The target is a heme NO-binding domain-containing protein from Ferrimonas.

Target sequence: MKGIVFTEFVDMVDNQFGMEVTEAMLDRVQLASGGAYTQVGDYHHGEMISLVAALADEVNVPVEQLLIAYGRTLFDRLVAVHKVELDRFSGSFDFLQQVENNIHRQVRKLYDNAQPPTFEFDSVNASTMEMRYHSHRGFGAVAEGLILRCGECFGETLSLTRTPLNEQGTEVRFVLERG

Starting nanobody, numbered sequentially along the chain: EVQLVESGGGLVQPGGSLRLSCAASGRPISSLDMAWFRQAPGQEREFVAGIGIILGLTLYADSVRGRFTNSRDNSKNTLYLQMNSLRAEDTAVYYCAARVPPPGSNFFRASDWDYWGQGTLVTVSS

Folding the sequences together gives this model.
Amino acid sequence: MKGIVFTEFVDMVDNQFGMEVTEAMLDRVQLASGGAYTQVGDYHHGEMISLVAALADEVNVPVEQLLIAYGRTLFDRLVAVHKVELDRFSGSFDFLQQVENNIHRQVRKLYDNAQPPTFEFDSVNASTMEMRYHSHRGFGAVAEGLILRCGECFGETLSLTRTPLNEQGTEVRFVLERG
Amino acid sequence: EVQLVESGGGLVQPGGSLRLSCAASGRPISSLDMAWFRQAPGQEREFVAGIGIILGLTLYADSVRGRFTNSRDNSKNTLYLQMNSLRAEDTAVYYCAARVPPPGSNFFRASDWDYWGQGTLVTVSS
Repeated sequence: MKGIVFTEFVDMVDNQFGMEVTEAMLDRVQLASGGAYTQVGDYHHGEMISLVAALADEVNVPVEQLLIAYGRTLFDRLVAVHKVELDRFSGSFDFLQQVENNIHRQVRKLYDNAQPPTFEFDSVNASTMEMRYHSHRGFGAVAEGLILRCGECFGETLSLTRTPLNEQGTEVRFVLERG
Repeated sequence: EVQLVESGGGLVQPGGSLRLSCAASGRPISSLDMAWFRQAPGQEREFVAGIGIILGLTLYADSVRGRFTNSRDNSKNTLYLQMNSLRAEDTAVYYCAARVPPPGSNFFRASDWDYWGQGTLVTVSS
């Protein structure tokens, strides 16, 4: 797992909760890295799980909700870094379908290049979209956060149902409804 | 400029419930972090519950978790605090607070919040 995944997570905690919470989170875990990450370094994904669990204990929020929150910040990062012009798209459904390569490139920076996560679109109409998310690491909650933030940035009220399609959570169905 | 007006305070018996409202004007609450703080006599303001807009999270002080529910209605530009199973130690002036999310701020620290209401008194006594 690329170090940028870790630096972005630590930056999120620092920016949203402050340095005292960040230090408390890092103190709760014994990490092979010592909690010092570089964006270009490679680190075990188990350290990310440990960091999220430590934060969950520190701020009393379930791990799943923190992963969703992290996904929301990743969407904002995508838009800012690539200067995405959201008004070129008719809405979140259009954005998600047309920028699969851009989403894929951003996620590739966060993971080893061998197996990037993918989206497949099974049905689309004006108010609903069904898609499958595939990731070898099973971070469907992060993808949920990204999708929800996308809808918010288009001024839409999205509701989302996430259903695992296997026991490992490496394939997930999303059903999006635009109200 | 953001203006905040709390309402819904009052006298209630232990075990009772109240719902506080914070009507915001000047900016959409969808663009603001929002929180409730409270201050008992002789005490400093303490964090009760908050909603962060970037994270989409609701956070609670340990003393109120499971009893209080923080929520918002963006269409009414209003923050709510549903308070259940009230106890005598919940007696305080409750303040609504808002901020534009600054980098590196402490969510739980009152001094890191920019806008404040005038407060609404909650008294829990038999």

Every structure and outcome here is a computed prediction, not a laboratory measurement.

## Round 1: position 52

Q: Does Gly52→Asn, in CDR2, make the binder less effective?

A: No, it is predicted to be far more effective. Glycine makes no steady contact, whereas asparagine hydrogen-bonds to the target's Gln16, a natural pairing of amides. The binder's Leu59, Phe107 and Phe108 also gain packing on the target's Val59, Phe17 and Val21, respectively. This variant becomes the template, the best design so far and the base for further changes.

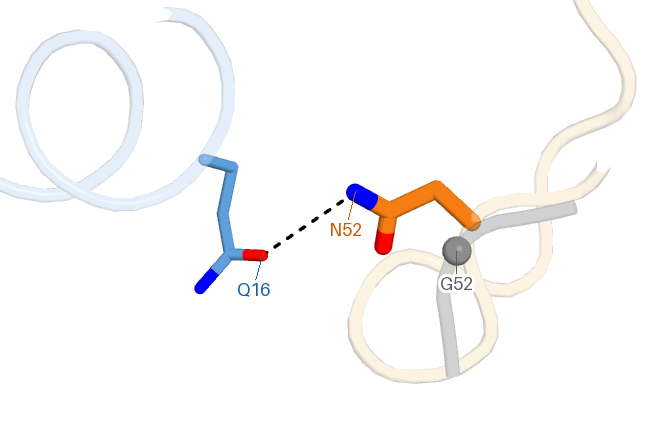
Gly52→Asn beside target Gln16, with the old side chain gray, the new one orange and target residues blue. Only one of the repeated predictions is pictured each time, with dashes for its possible hydrogen bonds; some don't hold up in repeat predictions, and the text doesn't count them.

## Round 2: position 108

Q: Is Phe108→His, in CDR3, tolerated without loss of affinity?

A: No, predicted affinity falls sharply. Phenylalanine rests on the target's Phe17, Val21 and Val59; with histidine, the binder cannot be placed reliably. A smaller, polar ring probably suits this greasy patch poorly. The template stays.

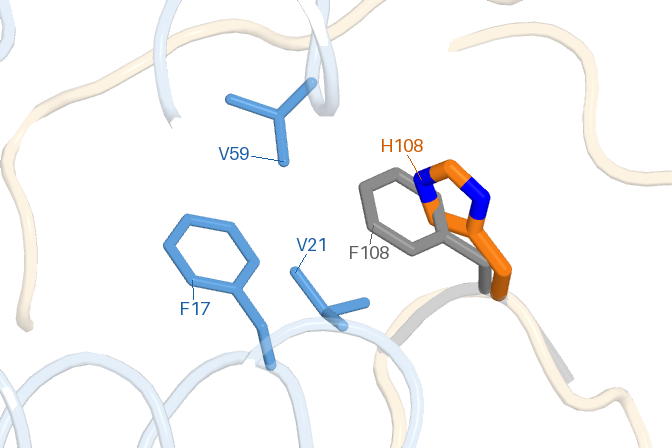
Phe108→His laid onto the template's pose, with target Phe17, Val21 and Val59.

## Round 3: positions 55 and 106

Q: What would you expect from Leu55→Pro in CDR2 together with Asn106→Ser in CDR3?

A: Expect much weaker binding. Leu55 lies against the target's Met12, Gln16, Phe17 and Ala69, while Asn106 only grazes target residues 17, 18 and 20. The variant finds no convincing pose and is dropped. Proline may distort the loop, but neither change can be blamed alone.

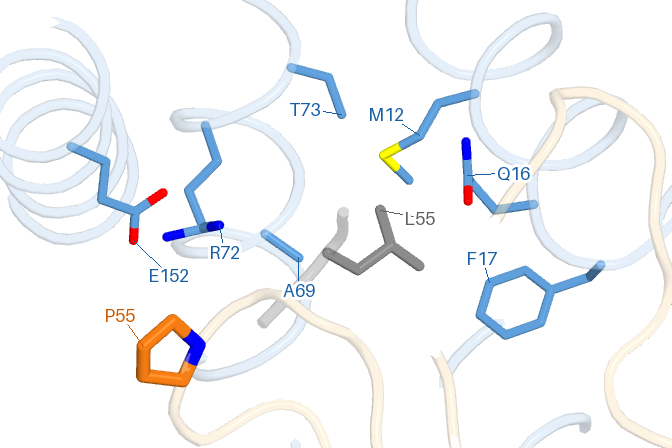
Leu55→Pro laid onto the template's pose, with target residues including Met12, Gln16, Phe17 and Ala69.

## Round 4: position 55

Q: Does Leu55→Asn hurt or help?

A: It hurts predicted binding badly, so we keep leucine. Asparagine still touches the target's Ala69 and hydrogen-bonds to Gln16 and, through its backbone, Arg72, but it gives up packing on Met12 and Phe17. The pose shifts, and the binder's Leu59 leaves target Val59 and Val61. Polar bonds apparently cannot replace hydrophobic contact here.

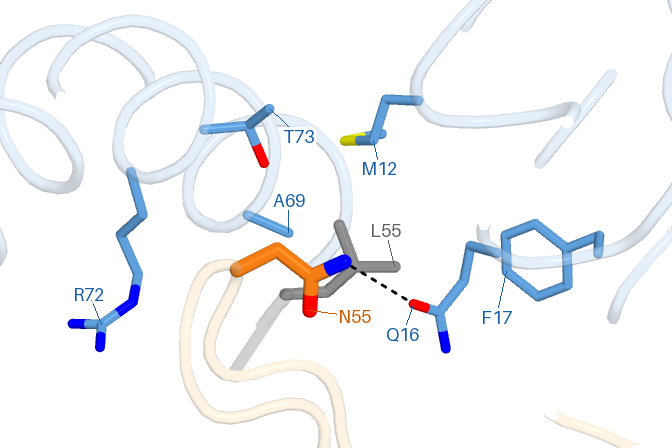
Leu55→Asn with target Met12, Gln16, Phe17, Ala69, Arg72 and Thr73.

## Round 5: position 108

Q: Suppose you could order the Phe108→Trp variant. Would it bind better or worse than the template?

A: Worse, by prediction, and it is set aside. Tryptophan covers the same target residues, Phe17, Val21 and Val59, but the binder's Leu59 loses target Val59 and its Phe107 loses target Phe17. The larger ring may crowd out its neighbors.

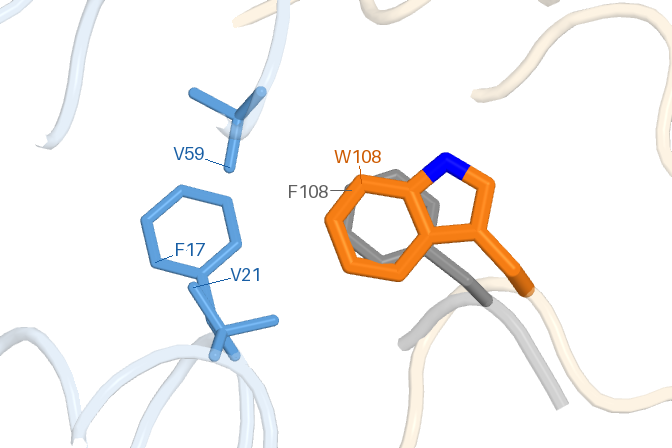
Phe108→Trp with target Phe17, Val21 and Val59.

## Round 6: position 55

Q: Does Leu55→Ile make the binder less effective?

A: Yes, modelled binding weakens, and the template stands. Isoleucine keeps leucine's packing partners, and the binder's Asn52 gains a hydrogen bond to target Gln16's backbone. However, the backbone of binder Ile54 loses its bond to target Arg72. Branching nearer the main chain may disturb the loop.

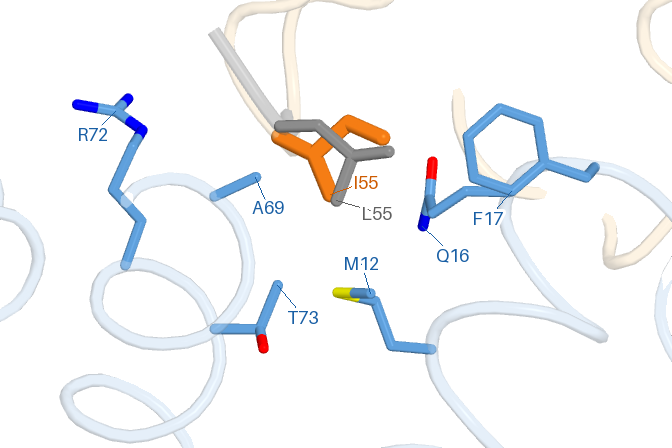
Leu55→Ile with target Met12, Gln16, Phe17, Ala69, Arg72 and Thr73.

## Round 7: position 102

Q: Can CDR3 take Pro102→Ile without losing affinity?

A: Yes, and predicted affinity even improves. Both residues merely brush the target's Asn15, but the binder's neighboring Pro103 now packs against it. The benefit looks indirect: removing a rigid proline may let the loop settle. Ile102 joins the template.

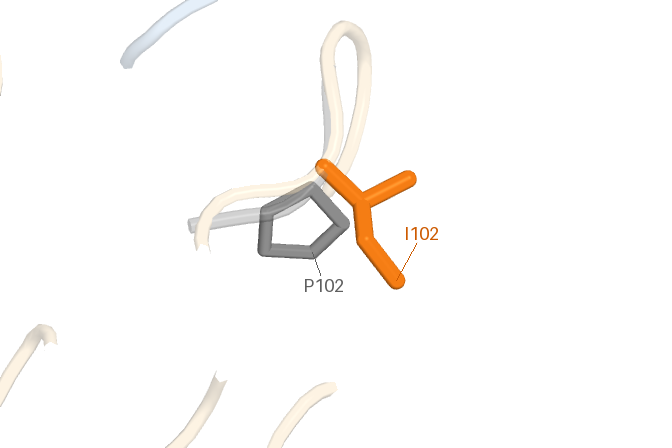
Pro102→Ile, with no target residue close enough to draw.

## Round 8: position 54

Q: What would you expect from Ile54→Thr, in CDR2?

A: Expect roughly unchanged binding. Threonine leans on the target's Gln16 just as isoleucine does, which suggests that this contact needs no large hydrophobic side chain. The template keeps isoleucine.

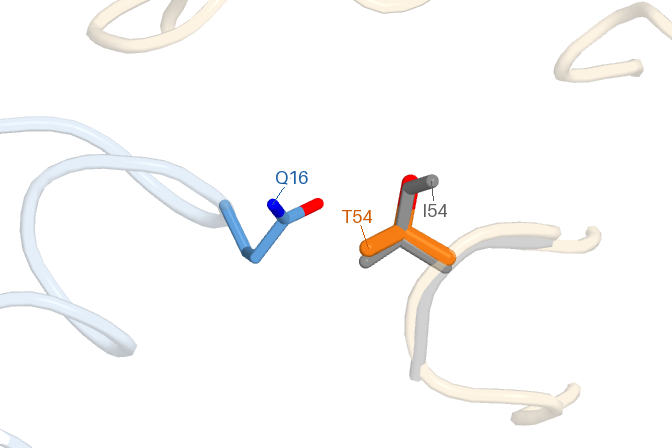
Ile54→Thr with target Gln16.

## Round 9: positions 58 and 104

Q: Do Thr58→Val in CDR2 and Gly104→Arg in CDR3 together hurt or help?

A: Neither; computed binding is about the same. Position 58 hardly reaches the target's Val61 either way. Arg104 keeps glycine's backbone hydrogen bond with target Asn15 and adds packing and a salt bridge with Asp14, but the binder's Pro103 comes off Asn15. Gain and loss may cancel, and neither change is kept.

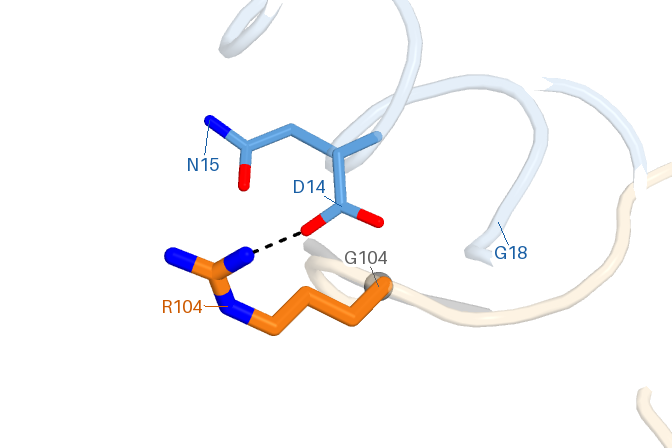
Gly104→Arg with target Asp14, Asn15 and Gly18.

## Round 10: position 57

Q: Would a variant with Leu57→Phe, in CDR2, bind better or worse than the template?

A: Far worse, the prediction says, so leucine remains. Leucine sits on the target's Val61, Gln65 and Ala69. Phenylalanine trades Gln65 for Phe17 and Leu66. That sounds like good hydrophobic company, so the contacts alone do not explain the drop; the ring's shape may fit poorly.

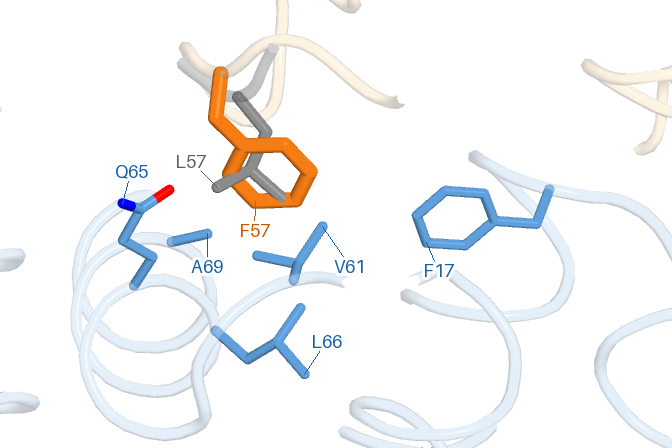
Leu57→Phe with target Phe17, Val61, Gln65, Leu66 and Ala69.

## Round 11: positions 33 and 105

Q: Do Asp33→Asn in CDR1 and Ser105→Ala in CDR3 make the binder less effective?

A: No, the pair is predicted to make it more effective. Position 33 loses a negative charge but has no steady target contact before or after. Ser105 only skims target residues 15 to 18, whereas Ala105 forms a backbone-to-backbone hydrogen bond with Gly18. The binder's framework Asp62 loses its bond to target Asn60. We cannot tell which change earns the credit, and both enter the template.

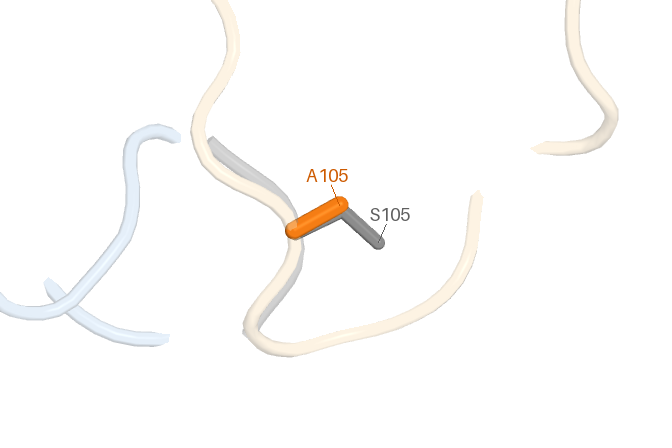
Ser105→Ala, with no target residue close enough to draw.

## Round 12: position 52

Q: Is Asn52→Leu tolerated without loss of affinity?

A: No, predicted affinity drops, and Asn52 stays. Leucine swaps the hydrogen bond to the target's Gln16 for packing on Gln16 and Phe17. The binder's Arg65 gains a bond to target Asn60's backbone, but its Leu57 loses target Val61. Since asparagine beats both glycine and leucine, its hydrogen bond probably matters more than simply filling space.

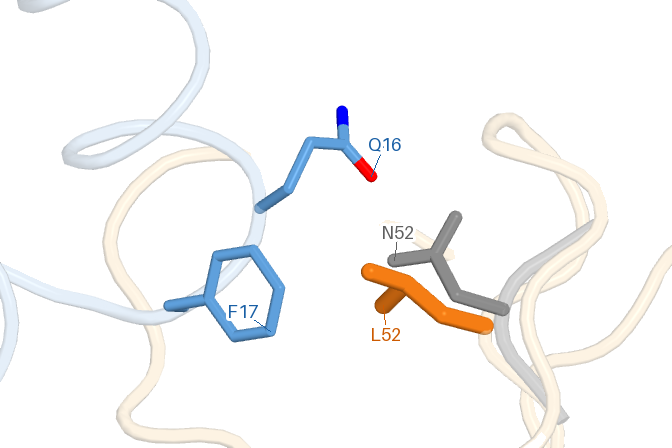
Asn52→Leu with target Gln16 and Phe17.

## Round 13: position 55

Q: What would you expect from Leu55→Trp?

A: Expect far weaker binding, leaving the template as it is. Tryptophan keeps leucine's packing partners and also reaches the target's Val13, Leu66, Tyr70 and Thr73, while the binder's Asn52 and Arg65 gain hydrogen bonds. Yet position 55 loses its backbone bond to target Arg72. The ring is plausibly too bulky, and more contact need not mean a better fit.

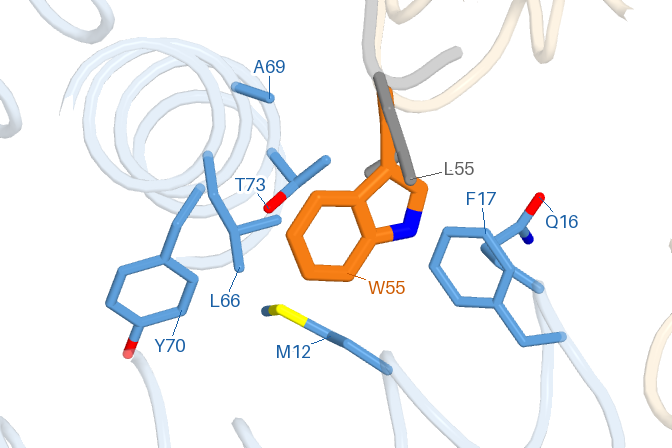
Leu55→Trp with target Met12, Gln16, Phe17, Leu66, Ala69, Tyr70 and Thr73.

## Round 14: position 57

Q: Does Leu57→Gly hurt or help?

A: It greatly hurts modelled binding and is discarded. Leucine's packing on the target's Val61, Gln65 and Ala69 vanishes, glycine makes no lasting contact, and the binder adopts a different pose. The side chain seems to help seat CDR2.

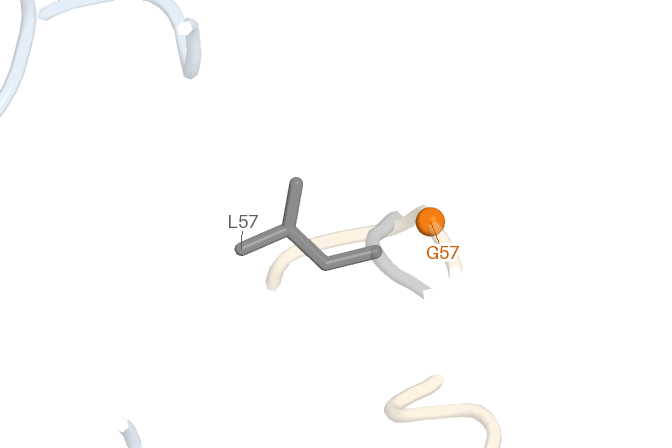
Leu57→Gly, with the template laid onto the new pose and no target residue close enough to draw.

## Round 15: position 57

Q: If you ordered Leu57→Arg, would it bind better or worse than the template?

A: Much worse, by prediction, so it is not kept. The binder again docks differently. Arginine still touches the target's Val61 but leaves Gln65 and Ala69, hydrogen-bonding instead to the backbone of target Val59 and Asn60. A long, charged side chain probably cannot fill leucine's compact seat.

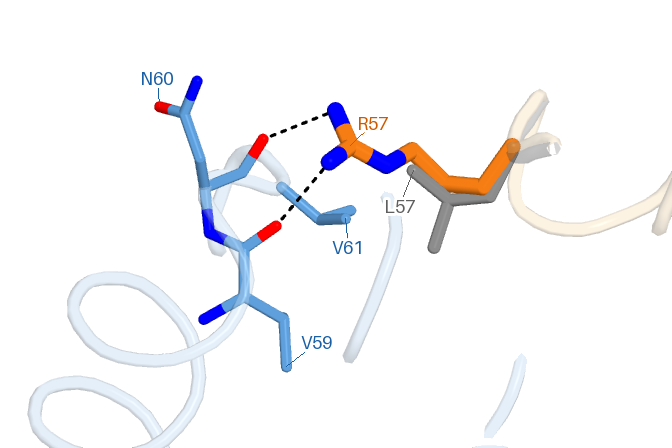
Leu57→Arg, with the template laid onto the new pose, near target Val59, Asn60 and Val61.

## Round 16: position 108

Q: Does Phe108→Thr make the binder less effective?

A: Yes, computed binding weakens, and the template holds. Threonine makes no steady contact with the target's Phe17, Val21 or Val59, presumably because it is too short. The binder's Leu59 also loses target Val59, and its Phe107 loses both packing and a backbone hydrogen bond with target Phe17. Phe108 appears to support the whole cluster.

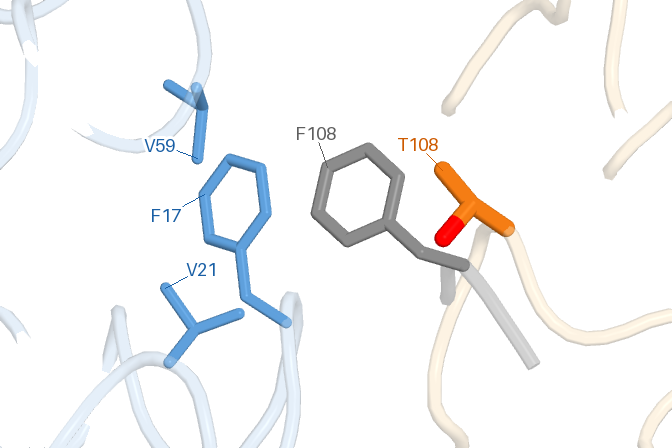
Phe108→Thr with target Phe17, Val21 and Val59.

## What the target wants

The best design is the template from round 11, carrying Asp33→Asn, Gly52→Asn, Pro102→Ile and Ser105→Ala. It is predicted to bind far better than the starting nanobody, with a confidently modelled interface.

Final sequence: EVQLVESGGGLVQPGGSLRLSCAASGRPISSLNMAWFRQAPGQEREFVAGINIILGLTLYADSVRGRFTNSRDNSKNTLYLQMNSLRAEDTAVYYCAARVPIPGANFFRASDWDYWGQGTLVTVSS

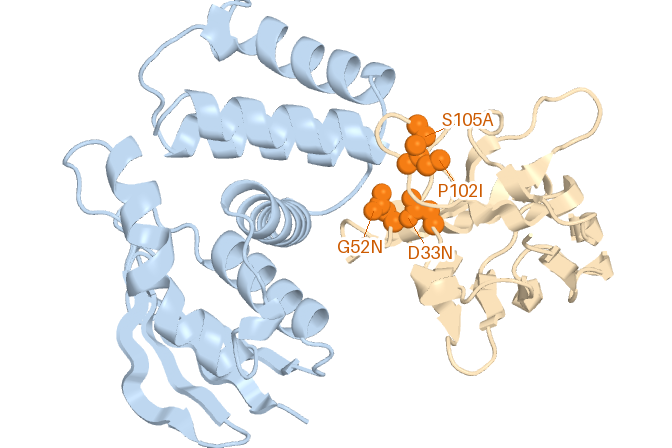
The final complex, with the target pale blue, the binder pale orange and side chains that differ from the start as orange spheres.

The predictions favor well-fitted hydrophobic side chains on and around the target's Phe17. That means leucine at binder position 55, against Met12, Phe17 and Ala69; leucine at 57, against Val61, Gln65 and Ala69; and phenylalanine at 108, against Phe17, Val21 and Val59. The binder's Leu59 and Phe107 complete this cluster, though neither is varied here.

Around that core, they favor asparagine at 52 to hydrogen-bond with target Gln16, isoleucine over proline at 102, and Asn33 with Ala105 as a pair. The modelled interface also uses backbone bonds from CDR2 to target Arg72 and from CDR3 to target Asn15, Phe17 and Gly18. At the target's Glu20, the binder's Asn106 supplies a hydrogen bond and Arg109 a salt bridge.

Threonine at 54 is tolerated, as is Val58 with Arg104. At 55, 57 and 108, the predictions argue against larger rings, polar or charged replacements and shortened side chains, and at 55 even isoleucine falls short.